# Mutating a nanobody against Galdieria Mediator subunit 31

The target was Mediator of RNA polymerase II transcription subunit 31, from Galdieria.

Target sequence: MEHSPITEKERFELELELLESFANPMYIHYLAQSGLLDDPAFQRYLHYLQYWQRKPYVYYVEFPHALAFLKLLQVESFRQAMKRQEFALMVYQQQVCSEITCNGK

Starting nanobody, numbered sequentially along its chain: EVQLVESGGGTVQPGGSLRLSCEVSGTIDNILLMGWDRQAPGKQRELVATIYSGGSLEYADSVKGRFAISRDKDKNTVYLEMNNLKPEDTAVYYCDVVQFDPRTRTISLSWGQGTQVTVSS

A model of the two together, with the target as the first chain:
């Protein structure tokens, strides 16, 4: 039925789905190993997604760690470190600890 | 798989204008951005202009106020209007597209073959 570009709602949901994927450090590790984090076009897109840090978009983000990792993804040293599996696993383990134990400290 | 075809390049005098087009065809997933980069001989490839899926625009400082990027809503075509062209704008101009498939979480990057823009007196 619709012959126009995707609806604003569909675009919003697509961007949100991609953004929330960044809450998984092993997905970020995959992107790093595949070379996508080194590509200037994708780096520009990661910068563009930063608008989700502000109102009202921030209110729709279900996994707050996605926004934290998006901020880290703006830093070259983080992008390079995530190429290493041991670093990515360390980040993953710290995230699991935060979700399970750190709320009670 | 997508194909990108740039067109509209050519030779103009300083102060002239050109309009570049990039037509995207093939299996088109959700486009996150479309844009233009350029590369002069012996230089690094540099960003020129980007249009994001949300409609916001980004330009290199060297082209602000002179270049305008736009996208045709009914066609997967992006344009670069280049005005007040200068010799330093001489380069091969490449169209690029970033796409995302949420089912597989696959991100793909595509570039065209480029179109030559020459600004000479």
């Amino acid at each position: 039925m619709e012959h126009s570009p995707i609806t604003e709602k569909e675009r919003f949901e697509l961007e949100l789905e991609l953004l929330e994927s960044f809450a998984n450090p092993m997905y970020i590790h995959y992107l790093a190993q595949s070379g996508l984090l080194d590509d200037p076009a994708f780096q520009r897109y990661l910068h563009y997604l930063q608008y989700w840090q502000r109102k009202p978009y921030v209110y729709y983000v279900e996994f707050p760690h996605a926004l934290a990792f998006l901020k880290l993804l703006q830093v070259e040293s983080f992008r390079q470190a995530m190429k290493r599996q041991e670093f990515a696993l360390m980040v993953y383990q710290q995230q699991v600890c935060s979700e399970i134990t750190c709320n009670g400290k | 798989e997508v194909q990108l075809v740039e067109s509209g390049g050519g030779t103009v005098q300083p102060g002239g204008s050109l309009r570049l087009s990039c037509e995207v065809s093939g299996t088109i997933d959700n486009i996150l951005l479309m844009g233009w980069d350029r590369q002069a001989p012996g230089k690094q490839r540099e960003l020129v202009a980007t249009i994001y899926s949300g409609g916001s625009l980004e330009y290199a400082d060297s082209v602000k106020g002179r270049f305008a990027i736009s996208r045709d809503k009914d066609k997967n075509t992006v344009y670069l209007e280049m005005n007040n062209l200068k010799p330093e704008d001489t380069a091969v101009y490449y169209c690029d597209v970033v796409q995302f498939d949420p089912r597989t979480r696959t991100i793909s990057l595509s570039w065209g073959q480029g179109t030559q823009v020459t600004v000479s007196s």

All structures and binding outcomes described here were computed predictions, not measurements.

## Trial 1

Four mutations changed the nanobody's leucine 32 to arginine, leucine 33 to isoleucine, glycine 54 to serine and serine 56 to isoleucine. Leu32 had rested against target Leu14 and Tyr45, and Leu33 against Ala41 and Tyr45, while the other two only grazed the target.

Predicted affinity fell sharply, and the starting design was kept. The variant could not be placed reliably, but a charged arginine may have suited the nonpolar site of Leu32 poorly.

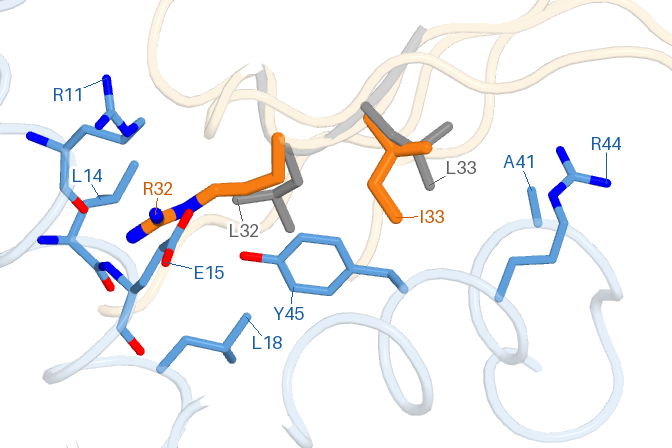
Leucine 32 to arginine and leucine 33 to isoleucine, overlaid on the earlier pose, with old side chains gray, new ones orange and target residues, including Leu14, Ala41 and Tyr45, blue. Dashes in these pictures mark polar contacts in a single prediction; only those that persist from model to model count as bonds in the text.

## Trial 2

This trial changed tyrosine 52 to tryptophan and isoleucine 107 to valine. In CDR2, Tyr52 had lain against target Arg44, Tyr45 and Tyr48 and hydrogen-bonded to the Arg44 backbone. In CDR3, Ile107 had touched target Leu36 and Phe42.

The variant ranked far worse than the start and was dropped. With no dependable pose, crowding by tryptophan and looser packing by valine both remained guesses.

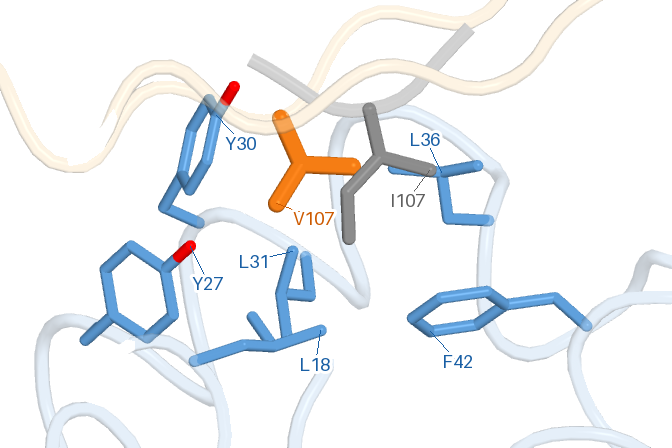
Isoleucine 107 to valine, near target Leu18, Leu31, Leu36 and Phe42.

## Trial 3

The mutations were serine 53 to isoleucine, valine 98 to leucine, arginine 105 to lysine and leucine 109 to isoleucine. On the target, Ser53 had contacted Arg11, partly through a backbone hydrogen bond, and Val98 had scarcely reached Ala41 and Phe42. Arg105 had hydrogen-bonded to Ser21 and Tyr27, and Leu109 had met Leu36 and Asp39.

This was a better predicted binder and became the best design so far. Ile53 lay against target Arg11 and Glu15, and Leu98 against Phe42 and Tyr45, while Lys105 and Ile109 preserved their predecessors' contacts. The added nonpolar packing probably helped, though no mutation was tested alone.

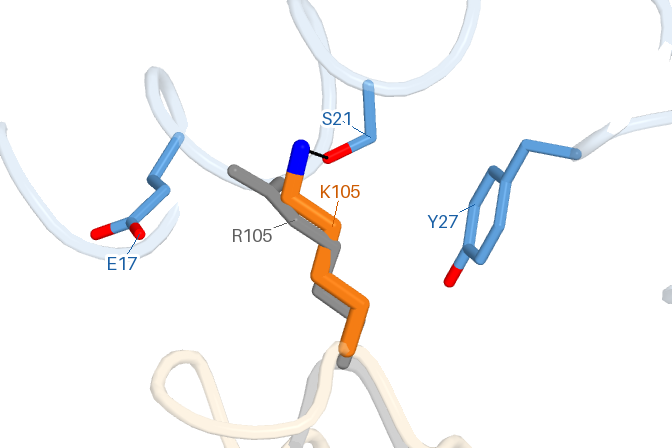
Arginine 105 to lysine, beside target Glu17, Ser21 and Tyr27.

## Trial 4

This variant combined threonine 50 to phenylalanine, aspartate 96 to glutamine, phenylalanine 100 to glutamine and proline 102 to leucine. Target Arg44 had formed a hydrogen bond with Thr50 and a salt bridge with Asp96. Phe100 and Pro102 had covered target Leu14 and Glu17, with Phe100 also reaching Leu18.

Predicted affinity fell steeply, and nothing was kept. Both links to Arg44 vanished, although binder Glu58 gained a salt bridge to it. Gln100 hardly reached Leu18, and binder Lys105 lost its bond to target Ser21. Weakening polar and nonpolar contacts together likely explained the fall.

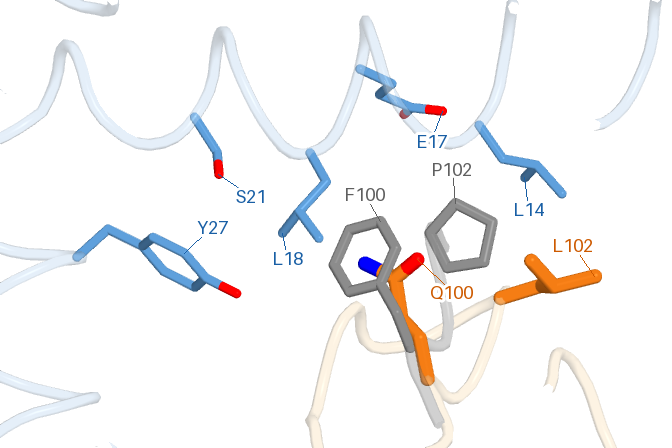
Phenylalanine 100 to glutamine and proline 102 to leucine, near target Leu14, Glu17 and Leu18.

## Trial 5

Next came leucine 33 to phenylalanine and aspartate 96 to tryptophan. Leu33 had leaned on target Tyr45, and Asp96 had paired with target Arg44.

The pair ranked worse and was set aside. Phe33 still touched Tyr45, but Trp96 met target Ala41 in place of the salt bridge, and binder Thr50 lost its hydrogen bond. Depriving Arg44 of these partners was a plausible cause.

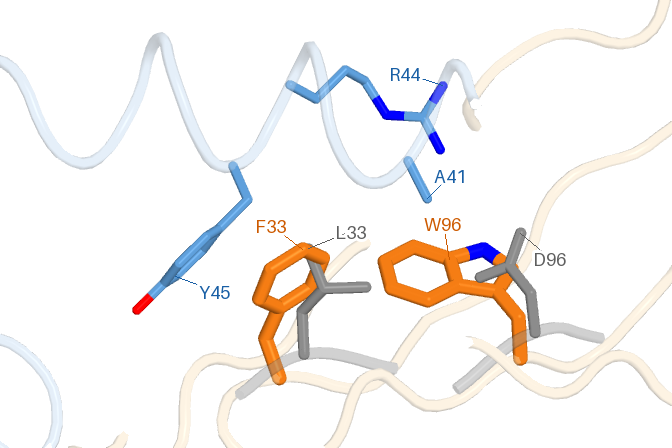
Leucine 33 to phenylalanine and aspartate 96 to tryptophan, with target Ala41, Arg44 and Tyr45.

## Trial 6

Leucine 33 to phenylalanine was now paired with glycine 54 to serine. Leu33 had contacted target Tyr45, while Gly54 only brushed target Arg11.

Predicted affinity rose, and both mutations were carried forward. Phe33 spanned target Ala41 and Tyr45, and the Ser54 hydroxyl offered a hydrogen bond to target Tyr48. These gains apparently outweighed losing the Thr50 bond to Arg44 and the Ile107 contact with target Leu31. The result also pointed to Trp96 as the previous trial's liability.

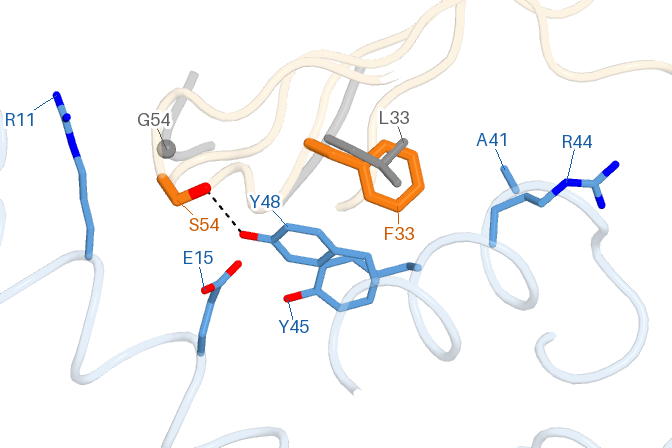
Leucine 33 to phenylalanine and glycine 54 to serine, with target Ala41, Tyr45 and Tyr48.

## Trial 7

The mutations were tyrosine 52 to asparagine, isoleucine 53 to valine, phenylalanine 100 to tyrosine and isoleucine 107 to leucine. In that order, the old residues had touched target Tyr45 and Tyr48; Arg11 and Glu15; Glu17 and Leu18; and Leu18, Leu36 and Phe42.

The variant was a much poorer predicted binder and was discarded. Val53, Tyr100 and Leu107 all stayed in contact with the target, but the short, polar Asn52 scarcely reached either tyrosine. Losing the ring at 52 was the most visible candidate for the cause.

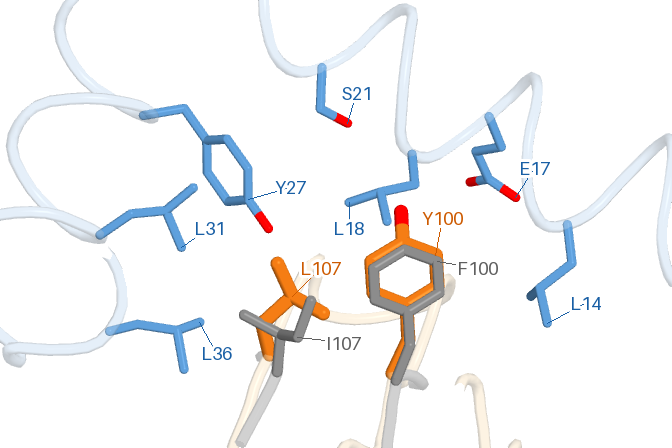
Isoleucine 107 to leucine and phenylalanine 100 to tyrosine, near target Leu14, Leu18, Leu31 and Leu36.

## Trial 8

This trial changed phenylalanine 33 to glutamate and tyrosine 52 to tryptophan. Both old rings had met target Tyr45, with Phe33 also on Ala41 and Tyr52 on Tyr48.

Predicted affinity fell, so neither was kept. Trp52 held both tyrosines and added target Arg44, whereas Glu33 left Tyr45 and only skimmed Ala41. A carboxylate was probably a poor substitute on this largely nonpolar surface.

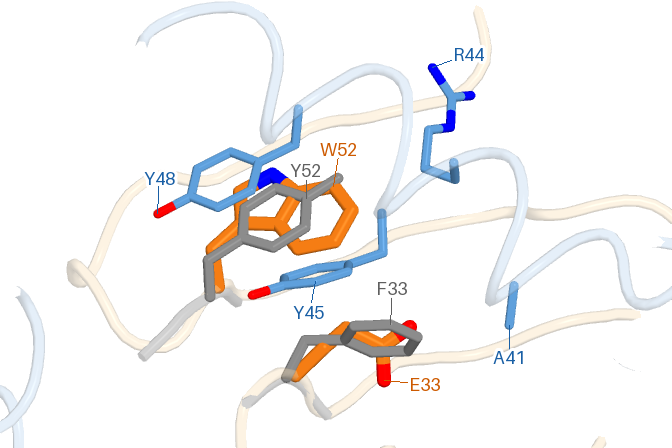
Tyrosine 52 to tryptophan and phenylalanine 33 to glutamate, with target Ala41, Arg44, Tyr45 and Tyr48.

## Trial 9

Phenylalanine 33 to isoleucine and tyrosine 52 to valine came with phenylalanine 100 to lysine and proline 102 to leucine. The first pair had covered target Ala41, Tyr45 and Tyr48, and the second Leu14, Glu17 and Leu18.

The design ranked far worse and was rejected. No trustworthy pose emerged to explain this, though removing three aromatic rings may have loosened the hold on both target helices.

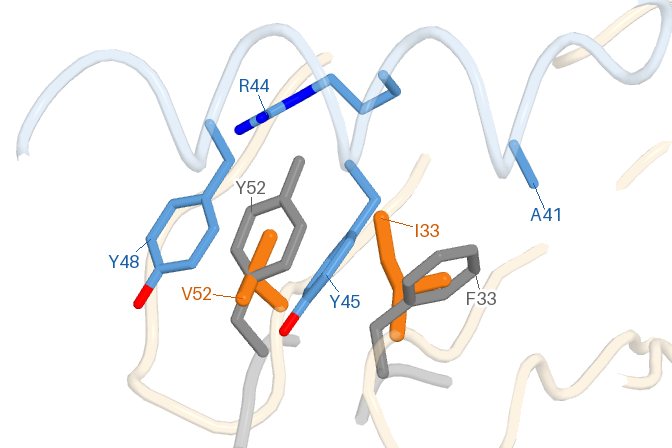
Tyrosine 52 to valine and phenylalanine 33 to isoleucine, near target Ala41, Tyr45 and Tyr48.

## Trial 10

Two CDR3 mutations were tried, phenylalanine 100 to leucine and isoleucine 109 to aspartate. Phe100 had rested on target Glu17 and Leu18, and Ile109 on Leu36, Asp39 and Phe42.

This poorer predicted binder was not retained. Leu100 found target Leu14 and Leu18, but Asp109 gave up its packing and brought a negative charge close to target Asp39. Repulsion likely contributed, perhaps alongside the loss of the ring at 100.

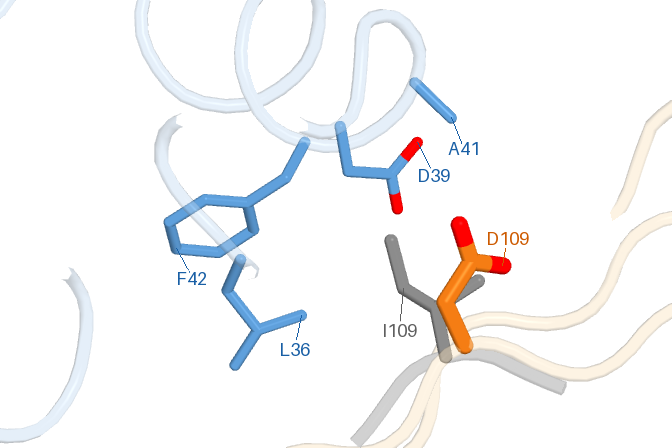
Isoleucine 109 to aspartate, beside target Leu36, Asp39 and Phe42.

## Trial 11

This variant carried serine 54 to alanine and isoleucine 109 to tryptophan. Ser54 had hydrogen-bonded to target Tyr48, and Ile109 had touched target Leu36, Asp39 and Phe42.

It ranked worse, leaving the best design so far unchanged. Ala54 lacked the hydroxyl for that bond. Trp109 kept the old contacts and added target Ala41, but binder Ile107 lost target Leu18. Either the missing bond or displacement by the bulky indole could have been responsible.

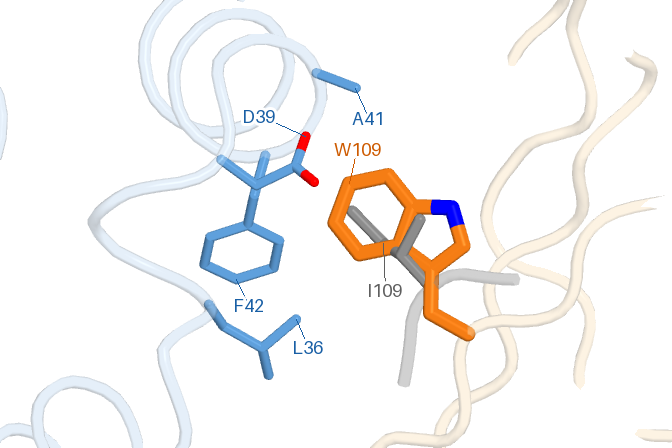
Isoleucine 109 to tryptophan, beside target Leu36, Asp39, Ala41 and Phe42.

## Trial 12

The mutations were tyrosine 52 to lysine, isoleucine 53 to valine, phenylalanine 100 to leucine and proline 102 to glycine. The CDR2 pair had contacted target Tyr45, Tyr48, Arg11 and Glu15, and the CDR3 pair Leu14, Glu17 and Leu18.

Predicted affinity fell a long way, and the variant was dropped. Its placement was too uncertain to read contacts from. Lost aromatic surface and a more flexible CDR3 were possible reasons.

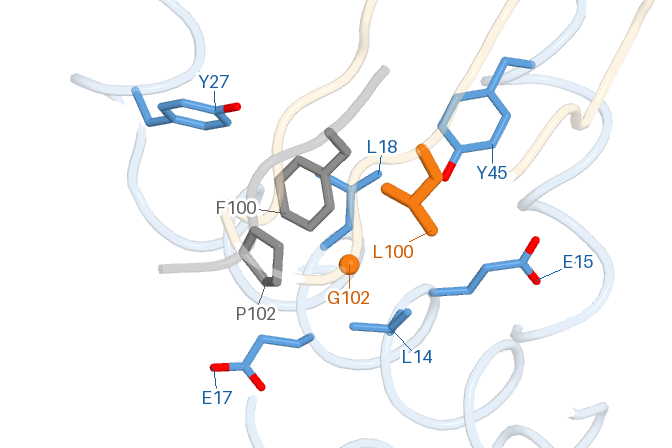
Phenylalanine 100 to leucine and proline 102 to glycine, near target Leu14, Glu17 and Leu18.

## Trial 13

This trial changed isoleucine 107 to leucine and isoleucine 109 to leucine, the latter restoring the starting residue. Both isoleucines had met target Leu36 and Phe42, with Ile107 also on Leu18 and Ile109 on Asp39.

The variant ranked better and became the best design so far. Leu107 added target Leu31 to its contacts, while Leu109 let go of Phe42. Leucine branches farther from the backbone than isoleucine, which may have fitted this hydrophobic patch better, although the two mutations were not separated.

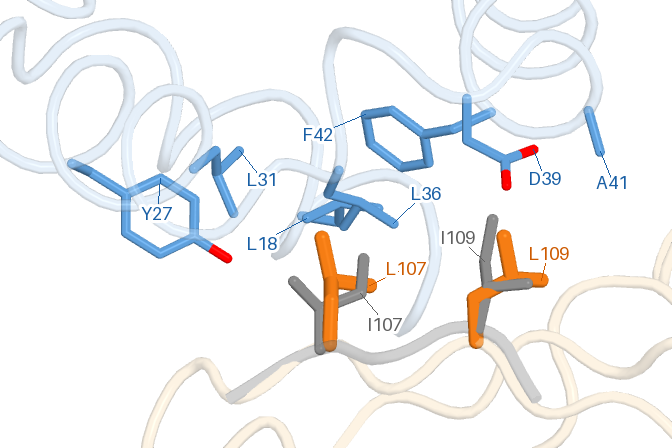
Isoleucine 107 to leucine and isoleucine 109 to leucine, with target Leu18, Leu31, Leu36, Asp39 and Phe42.

## Trial 14

Asparagine 30 to arginine joined tyrosine 52 to phenylalanine, leucine 98 to phenylalanine and phenylalanine 100 to leucine. On the target, Asn30 had touched Leu14; Tyr52, Tyr45 and Tyr48; Leu98, Phe42 and Tyr45; and Phe100, Leu14 and Leu18.

The result was a far poorer predicted binder and was discarded. The first three positions kept their partners, and Phe98 added target Leu36. However, Leu100 lost target Leu18, and binder Pro102 and Leu109 lost target Leu14 and Leu36, respectively. Redistributing bulk within CDR3 may have unseated the loop.

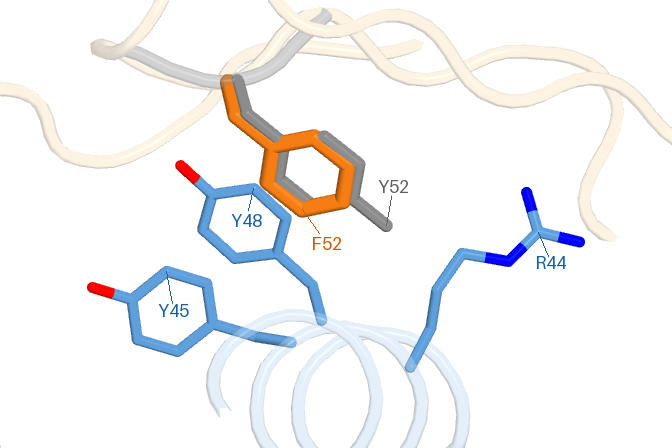
Tyrosine 52 to phenylalanine, with target Arg44, Tyr45 and Tyr48.

## Trial 15

Here the mutations were proline 102 to lysine and leucine 109 to lysine. Pro102 had sat against target Leu14, and Leu109 against Leu36 and Asp39.

Predicted affinity was essentially unchanged, and the lysines were not adopted. Lys102 kept Leu14 and formed a salt bridge with target Glu17, while Lys109 paired with Asp39 but lost Leu36. The bridges may only have repaid the lost packing and the cost of stripping water from charged groups.

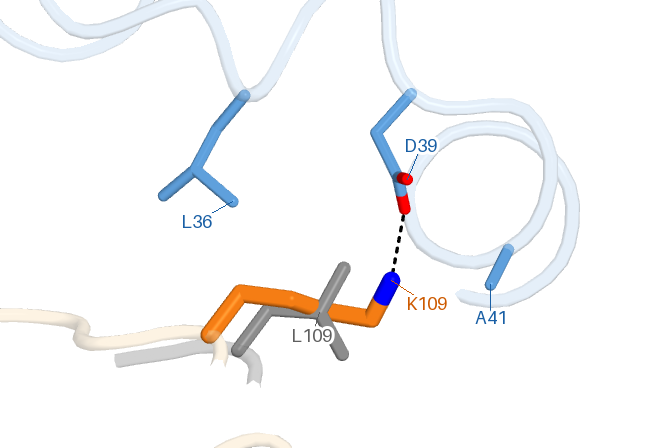
Leucine 109 to lysine, near target Leu36, Asp39 and Ala41.

## Trial 16

This trial paired asparagine 30 to glycine with tyrosine 52 to phenylalanine. Asn30 had contacted target Leu14, and Tyr52 target Tyr45 and Tyr48.

The variant ranked about level with the best design so far, which stayed in place. Gly30 nearly lost Leu14, while Phe52 held both tyrosines and added target Arg44. Unless the effects cancelled, neither the side chain at 30 nor the hydroxyl at 52 mattered much.

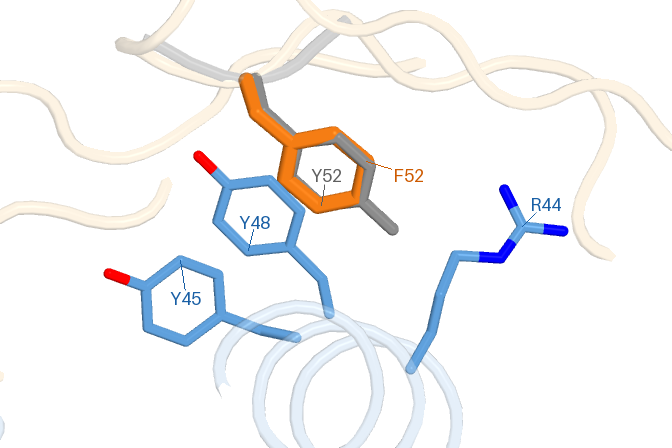
Tyrosine 52 to phenylalanine, beside target Arg44, Tyr45 and Tyr48.

## Trial 17

The mutations were phenylalanine 33 to isoleucine and serine 56 to tryptophan. Phe33 had covered target Ala41 and Tyr45, whereas Ser56 had only grazed target Tyr48.

Predicted affinity fell, and the pair was rejected. Trp56 and Ser54 both pressed against Tyr48, but Ile33 lost Ala41 and binder Leu32 lost target Leu14. The extra CDR2 contact seemingly could not offset a looser CDR1.

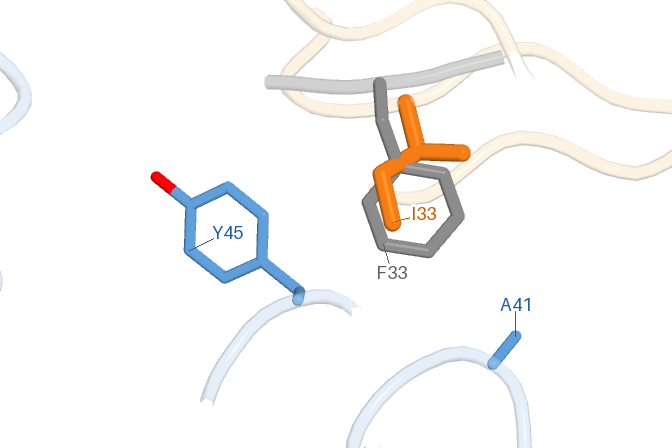
Phenylalanine 33 to isoleucine, with target Ala41 and Tyr45.

## Trial 18

This variant changed tyrosine 52 to lysine and tyrosine 59 to tryptophan. Tyr52 had lain against target Tyr45 and Tyr48, and Tyr59 had hardly reached target Arg44.

It ranked worse and was not kept. Lys52 still touched both tyrosines and Trp59 remained peripheral, while framework Leu47 lost target Pro40. A flexible, charged chain probably matched the tyrosines less well than a flat ring.

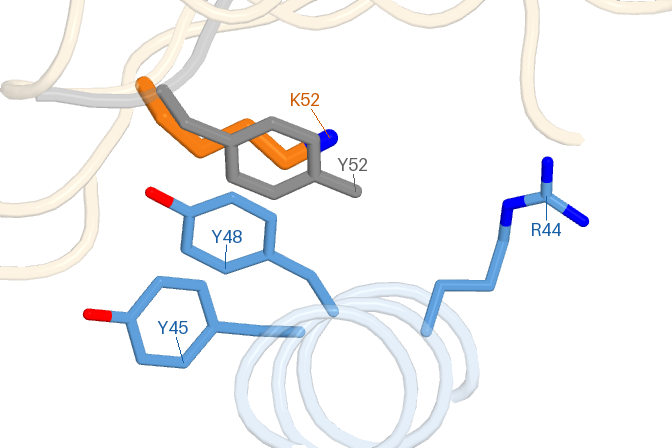
Tyrosine 52 to lysine, near target Arg44, Tyr45 and Tyr48.

## What this target wants from a binder

The best design overall came from trial 13 and ranked far better than the start, with a confidently predicted interface. It carried leucine 33 to phenylalanine, serine 53 to isoleucine, glycine 54 to serine, valine 98 to leucine, arginine 105 to lysine and isoleucine 107 to leucine.

Final sequence: EVQLVESGGGTVQPGGSLRLSCEVSGTIDNILFMGWDRQAPGKQRELVATIYISGSLEYADSVKGRFAISRDKDKNTVYLEMNNLKPEDTAVYYCDVLQFDPRTKTLSLSWGQGTQVTVSS

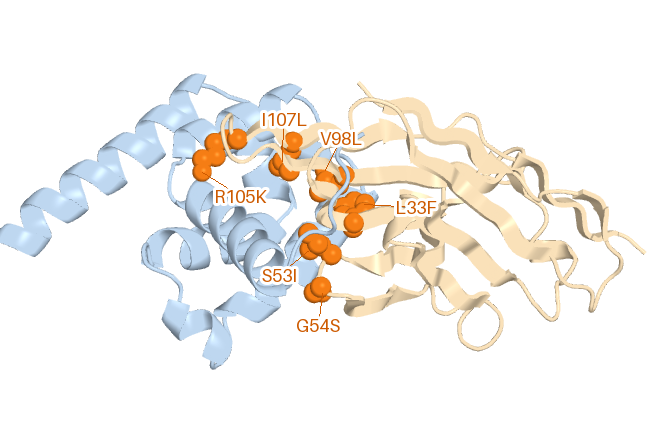
The whole final complex, with the target pale blue, the binder pale orange and side chains that differ from the start as orange spheres.

Because mutations always came in groups, preferences at single positions were inferred. The predictions favored a largely hydrophobic CDR3, with leucines at 98, 107 and 109 around target Leu31, Leu36 and Phe42, and phenylalanine at 100 over target Leu14 and Leu18. Around target Tyr45, they favored leucine at 32, phenylalanine at 33 and tyrosine or phenylalanine at 52, with isoleucine at 53 reaching target Arg11 and Glu15.

The favored polar contacts joined binder Ser54 to target Tyr48, binder Lys105 to target Glu17 and Tyr27, and an acidic binder residue, Glu58 in the final design, to target Arg44. Additional salt bridges from 102 and 109 brought no net predicted gain.

The predictions disfavored designs with charge at 32 or 33, a nonaromatic residue at 52, a replacement for Asp96 or Phe100, or aspartate or tryptophan at 109. They leaned toward modest adjustments of side-chain size and shape that left the aromatic contacts intact.